# Shaping a minibinder for an archaeal KH domain

Our target was a KH domain-containing protein from Archaea, or possibly one domain of it. The site was a largely helical patch where leucines and a tyrosine lay among many lysines, offering both greasy surface and positive charge.

The target sequence: MIYSNDTIQQINLFEKLTHSKVKDMHSHNEILVFIVDNGAKAIGKEGKNVKKISYLMKKKIKIVEYTENKVNFINSLIYPLKAEITDKGSFLEAKGDTKTKALLIGRDGKNLKFYNTLLKKYFNIEMKVV

The starting binder, 90 residues long: DEDIEDFIEIMIELIEVYLELKFPKKSFIESLKFMIKQFKEDGVNDEIIKFLEMLLKKIKDLDDDEWYEFLEKLLEALKKILEKIRKERQ

Modelled complex:
């Protein structure tokens, strides 16, 4: 993936301040999403790293730990949304009430497209909202 | 109370980063503007917002060559306030 100069600087500052390795970084819905190897270390005690970095970067921050468990990964990625995620083998199935499903999909499907970009990249799988 | 203590702790850490990495005054002004916007949206304690707005006004009037000296004095003042809060709570 090719990162802009601003993105490279943001990753470098994040790693310096959190002492955590960044696997990937995306901007989605005005939020900087950092995919990291150690979520607890990156978040810091009581989320203080998240607040400090957010104020330094002047943007909302979301930290998601990369794990090889795709259900755990997608649950972390969609947090605070809570959906029943089931691995059907060829796809992941997300169930929830009408409000949860609408938020998972997002306007013009933008949220679901974002989630599936990452799922396809890391796990070669897609999620369907039912 | 605990909201004020938490806010002061974060401000201390933010200022320490600015001093360590030599970030300019303009960047700190933009960080304050972002914080004020987020705190107003979240309904944070008005006293914290008023403090940030007062701080923003004071910093905008500083000469650039006074910037790091101001930050050092602010850091020292915040640390004393934090110590006082913690001592009175214990």
């Amino acid at each position: 993936m090719i990162y802009s100069n601003d993105t490279i600087q943001q990753i470098n500052l994040f790693e310096k301040l959190t002492h955590s390795k960044v696997k990937d970084m995306h901007s989605h819905n005005e939020i900087l999403v950092f995919i990291v190897d150690n979520g607890a270390k990156a978040i810091g005690k009581e989320g203080k790293n998240v607040k400090k970095i957010s104020y330094l970067m002047k943007k909302k921050i979301k930290i998601v730990e990369y794990t090889e468990n795709k259900v755990n990964f997608i649950n972390s990625l969609i947090y605070p949304l809570k959906a029943e995620i089931t691995d059907k083998g060829s796809f992941l199935e997300a169930k929830g009430d009408t409000k949860t499903k609408a938020l998972l999909i997002g306007r013009d499907g933008k949220n679901l497209k974002f989630y599936n970009t990452l799922l396809k990249k890391y796990f070669n799988i897609e999620m369907k909202v039912v | 109370d605990e909201d004020i203590e938490d806010f002061i702790e974060i401000m201390i850490e933010l200022i320490e980063v600015y001093l360590e990495l030599k970030f300019p005054k303009k960047s700190f002004i933009e960080s304050l503007k972002f914080m004020i916007k987020q705190f107003k949206e979240d309904g944070v304690n008005d006293e914290i917002i008023k403090f940030l707005e007062m701080l923003l006004k004071k910093i905008k009037d500083l000469d650039d060559d006074e910037w790091y000296e101001f930050l050092e004095k602010l850091l020292e003042a915040l640390k004393k306030i934090l110590e006082k809060i913690r001592k009175e709570r214990q």

The binder met the site with its first two helices. A script chose the changes, always in the binder, and each design was compared with the parent sequence, meaning the best one so far. Every structure and binding effect here was predicted, and none was measured.

## 1. Leu21Phe + Met35Leu

This pair was expected to reduce affinity sharply. In the parent, Leu21 on helix 1 rested against the target's Lys16, and Met35 on helix 2 against its Tyr55. The variant could not be placed reliably on the target. A bulkier ring or a shorter, branched chain might have spoiled the fit, but we could not tell which.

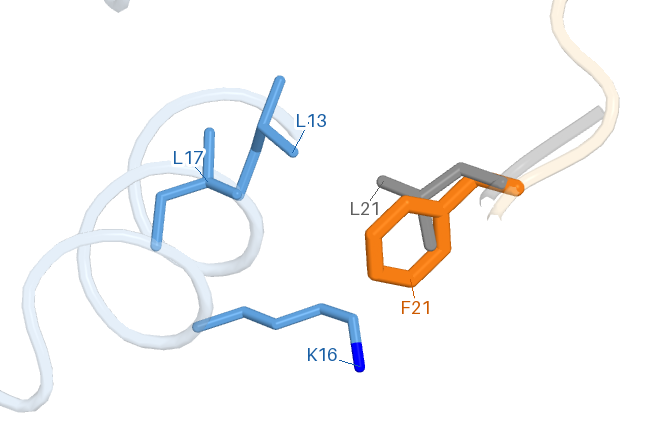
Leu21Phe, laid onto the parent's pose, with the old side chain gray, the new one orange, and the target's Leu13, Lys16 and Leu17 blue. Each close-up shows one of several predicted models, with close polar atoms joined by dashes; the text counts only contacts that most of the models share.

## 2. Ser27Asn + Phe34Tyr

These two changes in helix 2 were expected to reduce affinity. Ser27 had hydrogen-bonded to the target's Lys58, which Asn27 only grazed. Tyr34 kept the old ring's contacts with the target's Tyr55, Lys58 and Lys59 and added a hydrogen bond to its Ser54. The binder's Glu30 went from leaning on Lys58 to forming a salt bridge with it. Those gains apparently did not cover the loss.

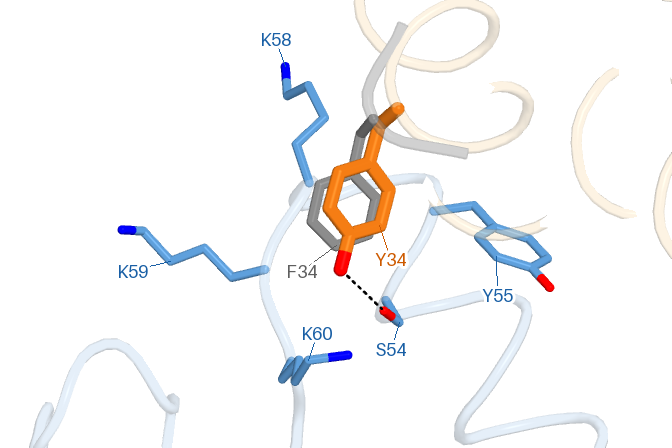
Phe34Tyr beside the target's Ser54, Tyr55 and Lys58 to Lys60.

## 3. Met35Gly

Met35Gly alone brought a large expected reduction in affinity, and the model found no dependable binding arrangement. Glycine removed the side chain that had touched the target's Tyr55. It also tends to loosen helices, so both packing and helix 2 itself may have suffered.

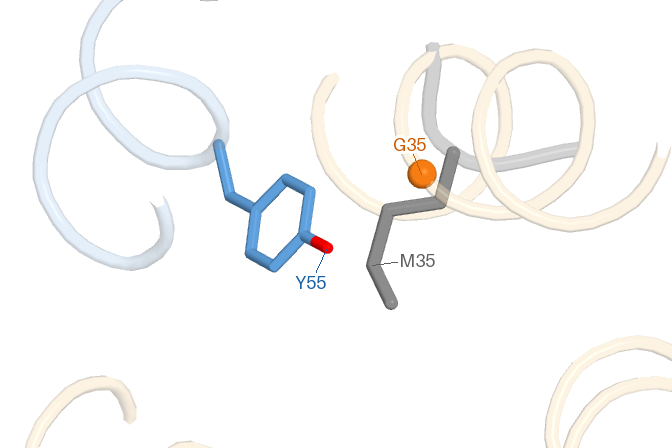
Met35Gly with the target's Tyr55.

## 4. Leu21Phe + Phe34Leu

Affinity was expected to fall steeply with this combination, whose position on the target was uncertain. Phe34 had spread across the target's Tyr55, Lys58 and Lys59, and leucine offered less surface for that job. But Leu21Phe, at the contact with the target's Lys16, had appeared in design 1 too, so either change could have been responsible.

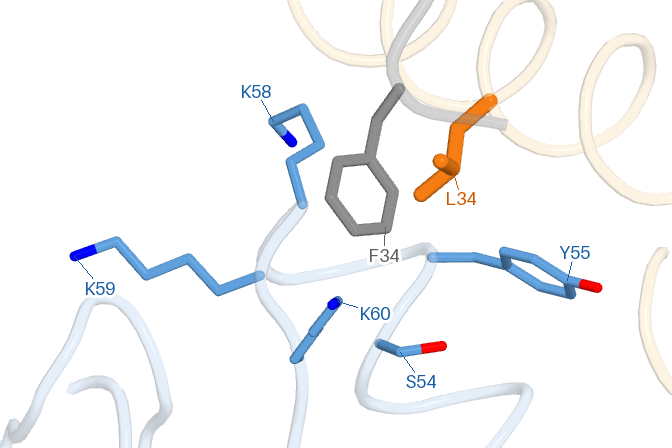
Phe34Leu near the target's Ser54, Tyr55 and Lys58 to Lys60.

## 5. Tyr18Leu

Tyr18Leu, in helix 1, was expected to reduce affinity greatly. Tyr18 had lain against the target's Leu56, and with leucine no convincing complex emerged. Being hydrophobic was evidently not enough here. The ring's reach, or its support of the binder's own fold, may have mattered.

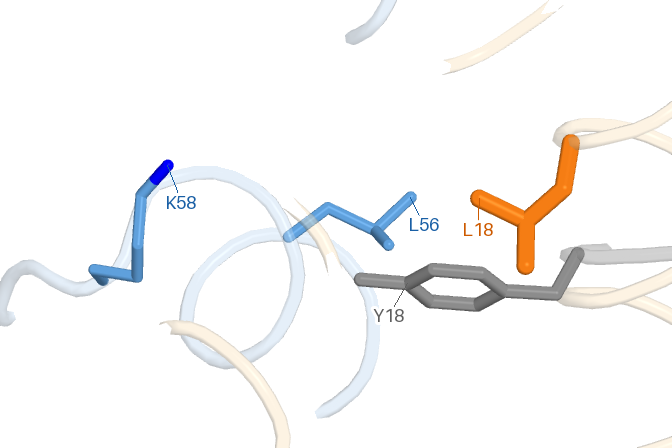
Tyr18Leu with the target's Leu56 and Lys58.

## 6. Ile10Gln + Leu14Ile

Together, these helix 1 changes were expected to reduce affinity. Ile10 had nestled against the target's Lys51 and Tyr55, whereas Gln10 merely brushed its Lys48, Lys51 and Lys52. Ile14 kept the target's Tyr55 but lost its Leu56.

The binder's Glu9 also lost its salt bridge to the target's Lys48, and the binder's Phe23 left the target's Leu13 and Leu56. A polar amide plausibly suited this greasy stretch poorly, though the pairing left that unproven.

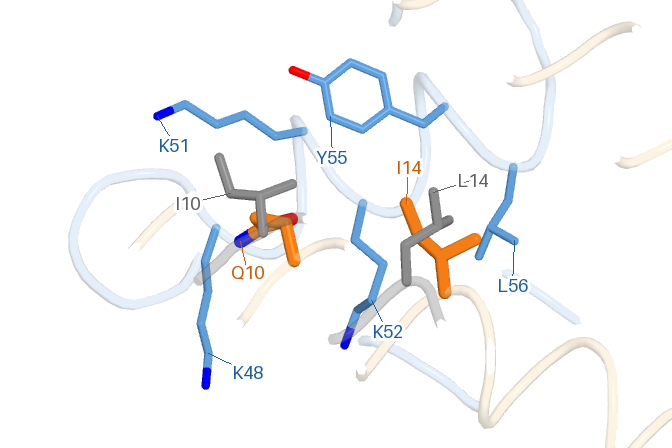
Ile10Gln and Leu14Ile with the target's Lys48, Lys51, Lys52, Tyr55 and Leu56.

## 7. Met35Trp

For Met35Trp, the expectation was a severe reduction in affinity, with no trustworthy placement of the binder. Tryptophan may have been too bulky beside the target's Tyr55. With glycine also faring badly, the position seemed to need a side chain of about methionine's size and flexibility.

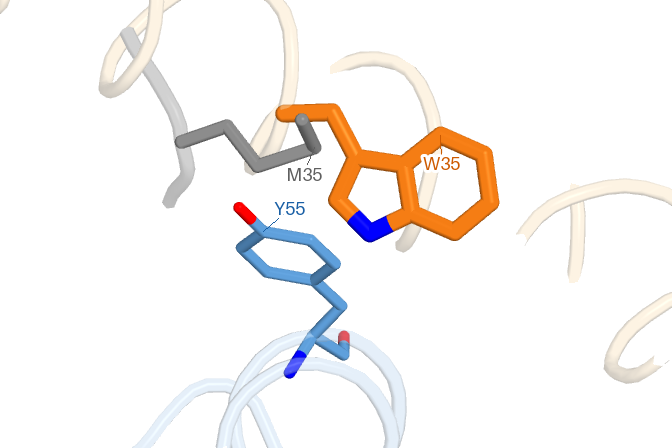
Met35Trp with the target's Tyr55.

## 8. Asp6Leu + Ser31Met

This pair was expected to enhance affinity, and it became the parent sequence. Asp6, on helix 1, had made no lasting contact, but Leu6 settled against the target's Lys48. On helix 2, Ser31 gave up a hydrogen bond to the backbone of the target's Tyr55, and Met31 instead covered that residue and the neighboring Leu56.

The binder's Ile10 and Glu13 also reached the target's Lys48, and its Leu14 reached the target's Lys52. Meanwhile, the binder's Leu21 and Phe23 lost their contacts. Lysine has a greasy stem below its charged tip, so both changes may have buried more nonpolar surface, though neither was tested alone.

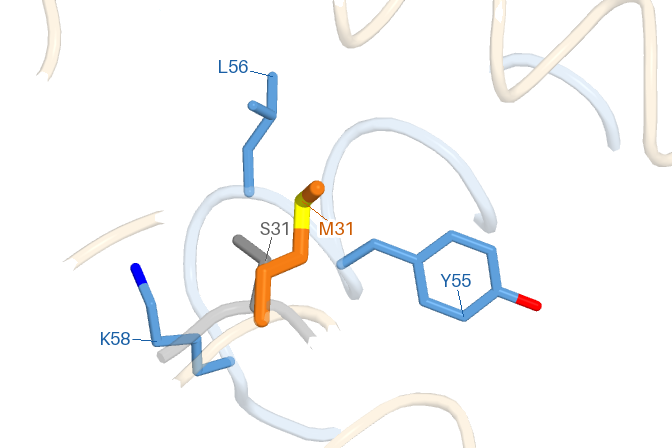
Ser31Met with the target's Tyr55, Leu56 and Lys58.

## 9. Leu14Ile

On the new parent, Leu14Ile was expected to enhance affinity, and it too was carried forward. Ile14 held the target's Tyr55 and Leu56 but released its Lys52, which the binder's Ile10 picked up. The binder's Met31 traded the target's Leu56 for Lys58.

Moving the side chain's branch point perhaps let its neighbors fit better. This cast suspicion on Gln10 in design 6, although the background there was different.

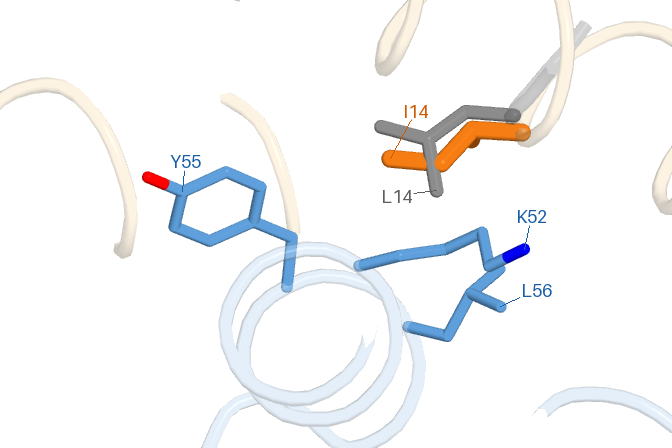
Leu14Ile with the target's Lys52, Tyr55 and Leu56.

## 10. Ile10Tyr

A large reduction in affinity was expected from Ile10Tyr. Ile10 had sat among the target's Lys48, Lys51, Lys52 and Tyr55. Tyrosine kept only Lys48 and Lys51, and the binder's Leu6 lost Lys48 as well. Taken with the glutamine variant, this suggested a niche shaped for a compact, nonpolar side chain.

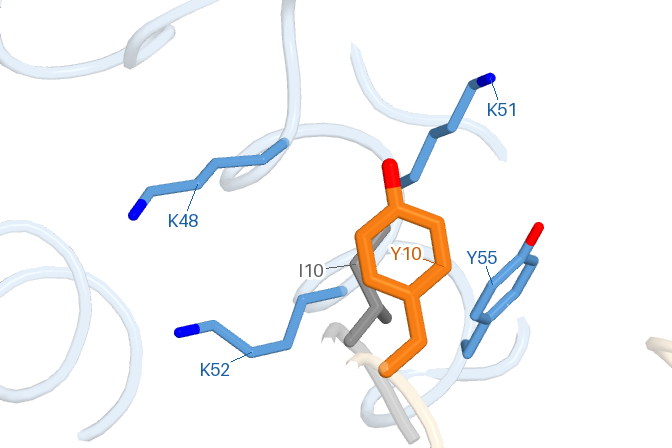
Ile10Tyr among the target's Lys48, Lys51, Lys52 and Tyr55.

## 11. Phe34Tyr

By itself, Phe34Tyr was expected to leave affinity about the same, so the parent stayed. The ring still met the target's Tyr55, Lys58 and Lys59, and Tyr34 added hydrogen bonds to its Ser54 and to the backbone of its Lys59 and Lys60. The binder's Met31 lost the target's Lys58.

The new bonds may only have replaced bonds to water. The result also pointed toward Asn27 as the liability in design 2, albeit on another parent.

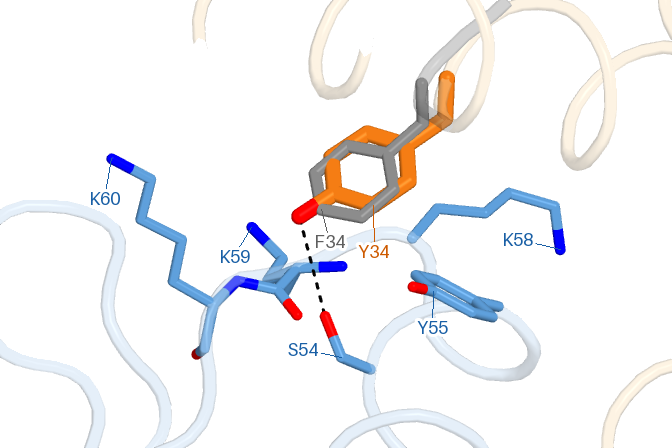
Phe34Tyr with the target's Ser54, Tyr55 and Lys58 to Lys60.

## 12. Glu9Gln + Phe34Glu

These changes were expected to reduce affinity drastically, and the complex could not be modelled with confidence. Gln9 lacked the charge behind Glu9's salt bridge to the target's Lys48. Glu34 put an acid near the target's Lys58 and Lys59 but removed the ring that had covered them and Tyr55. Either loss might have been decisive.

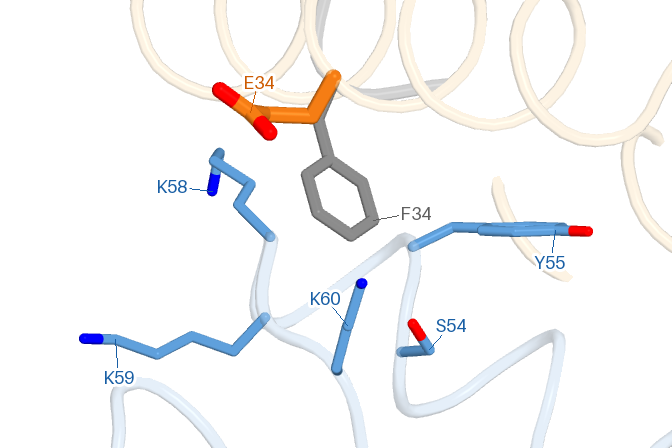
Phe34Glu, overlaid on the parent's pose, with the target's Ser54, Tyr55 and Lys58 to Lys60.

## 13. Glu9Tyr + Phe34Gln

Here too, affinity was expected to drop heavily, and no reliable binding geometry appeared. Tyr9 could not form a salt bridge with the target's Lys48, and Gln34 offered its Tyr55 a flexible amide in place of a flat ring. Charge and ring had again gone together, so their contributions remained entangled.

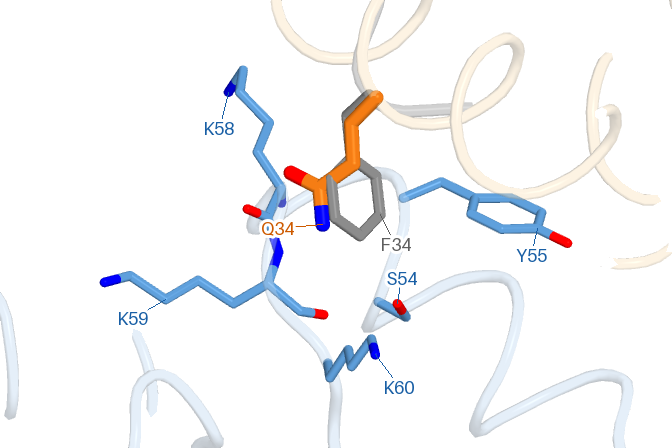
Phe34Gln, overlaid on the parent's pose, with the target's Ser54, Tyr55 and Lys58 to Lys60.

## 14. Ile12Val

Ile12Val made little difference to expected affinity and was not kept. Although it sat on helix 1, neither side chain touched the target consistently, which probably explained why trimming it was tolerated.

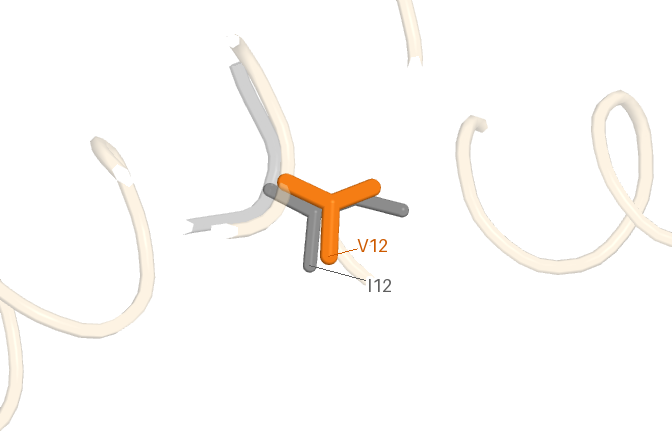
Ile12Val, with no target residue near enough to draw.

## 15. Phe34Tyr + Glu69Ala

With this pair, expected affinity held roughly level, and the parent remained. Tyr34 preserved the ring contacts and again hydrogen-bonded to the target's Ser54 and the backbone of its Lys59 and Lys60. The binder's position 69, on helix 4, did not engage the target as either glutamate or alanine.

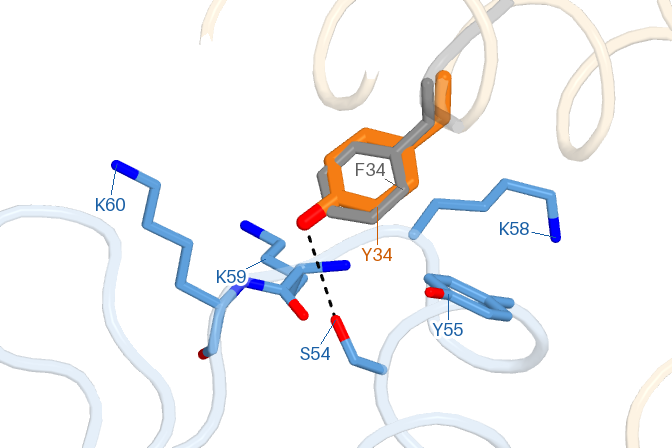
Phe34Tyr next to the target's Ser54, Tyr55 and Lys58 to Lys60.

## 16. Ile29Val + Phe34Tyr

This combination was expected to bind about as well as the parent and was not adopted. Position 29, though on the binder's helix 2, made no persistent target contact before or after. Tyr34 repeated its packing and hydrogen bonds, reinforcing the impression that the ring mattered more than the hydroxyl.

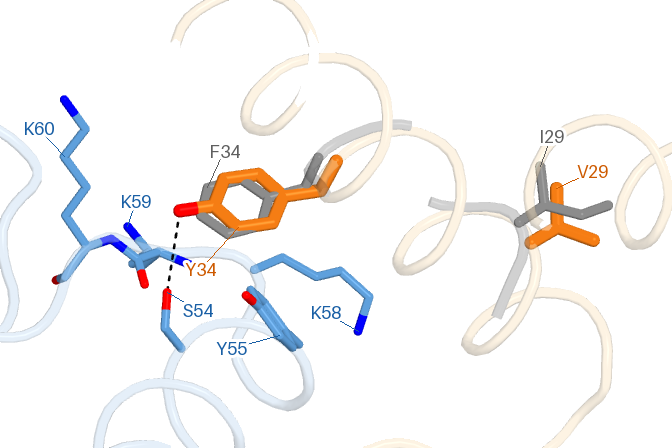
Ile29Val and Phe34Tyr, with the target's Ser54, Tyr55 and Lys58 to Lys60.

## 17. Leu52Ala

No real shift in affinity was expected from Leu52Ala, so the parent stood. This position on the binder's helix 3 had no stable target contact in either form, and the smaller side chain apparently left the binding face undisturbed.

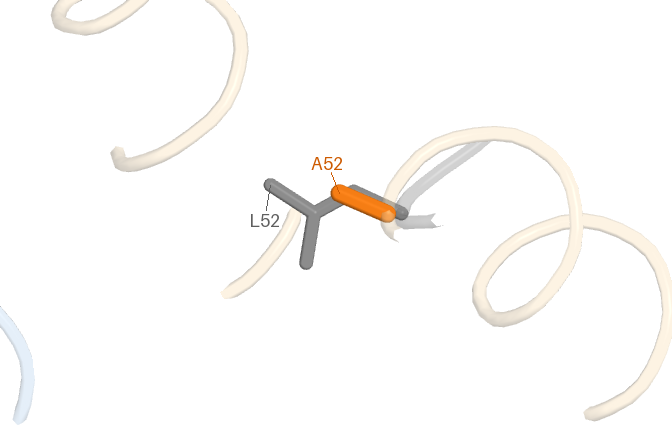
Leu52Ala, with no target residue within drawing range.

## 18. Ala77Lys

Ala77Lys left expected affinity essentially unchanged and was not retained. Neither residue, on the binder's helix 4, held a contact with the target, so the added positive charge was presumably too remote from the site's lysines to matter.

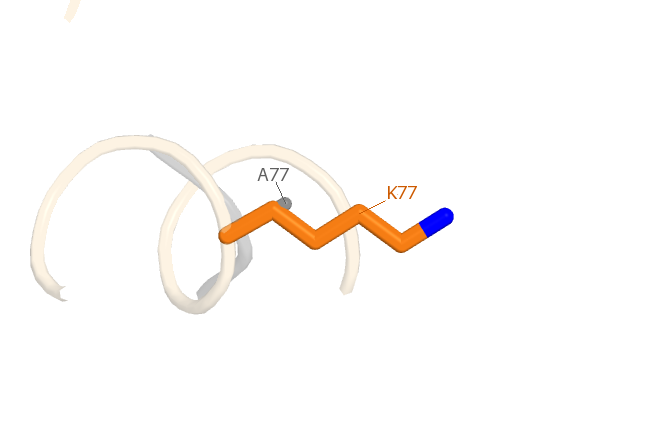
Ala77Lys, with no target residue close enough to show.

## What the target wanted

The best overall was design 9, carrying Asp6Leu + Leu14Ile + Ser31Met. Its interface was modelled confidently, and it was expected to bind more tightly than the starting binder.

Its sequence: DEDIELFIEIMIEIIEVYLELKFPKKSFIEMLKFMIKQFKEDGVNDEIIKFLEMLLKKIKDLDDDEWYEFLEKLLEALKKILEKIRKERQ

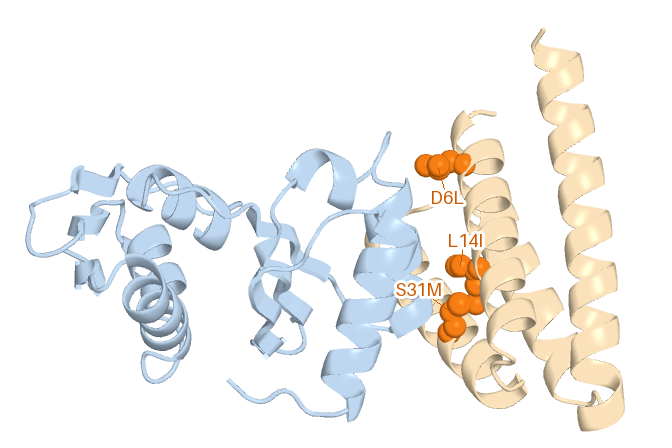
The final complex, with the target pale blue, the binder pale orange, and side chains that differ from the start as orange spheres.

The predictions favored a close-fitting nonpolar surface around the target's Tyr55 and Leu56 and along its lysine stems. On the binder's helix 1, that meant isoleucines at 10 and 14 and tyrosine at 18. On helix 2, it meant methionine at 35 and a ring at 34, either phenylalanine or tyrosine, with Phe39 also meeting the target's Tyr55. Leucine at 6 and methionine at 31 were favored as a pair.

Polar contacts framed this center, although none was tested in isolation. The binder's Glu9 paired with the target's Lys48, Glu13 with Lys48 and Lys52, and Glu20 with Lys16, while the binder's Ser27 hydrogen-bonded to the target's Lys58.

The predictions argued against tyrosine at binder position 10, leucine at 18, and glycine or tryptophan at 35. From paired changes only, they also cautioned against glutamine at 10, phenylalanine at 21, asparagine at 27, leucine at 35, and losing the acid at 9 or the ring at 34. Extra hydrogen bonds from position 34 and changes confined to residues away from the interface brought no expected gain. Above all, the predictions favored side chains of suitable size and shape around the target's Tyr55.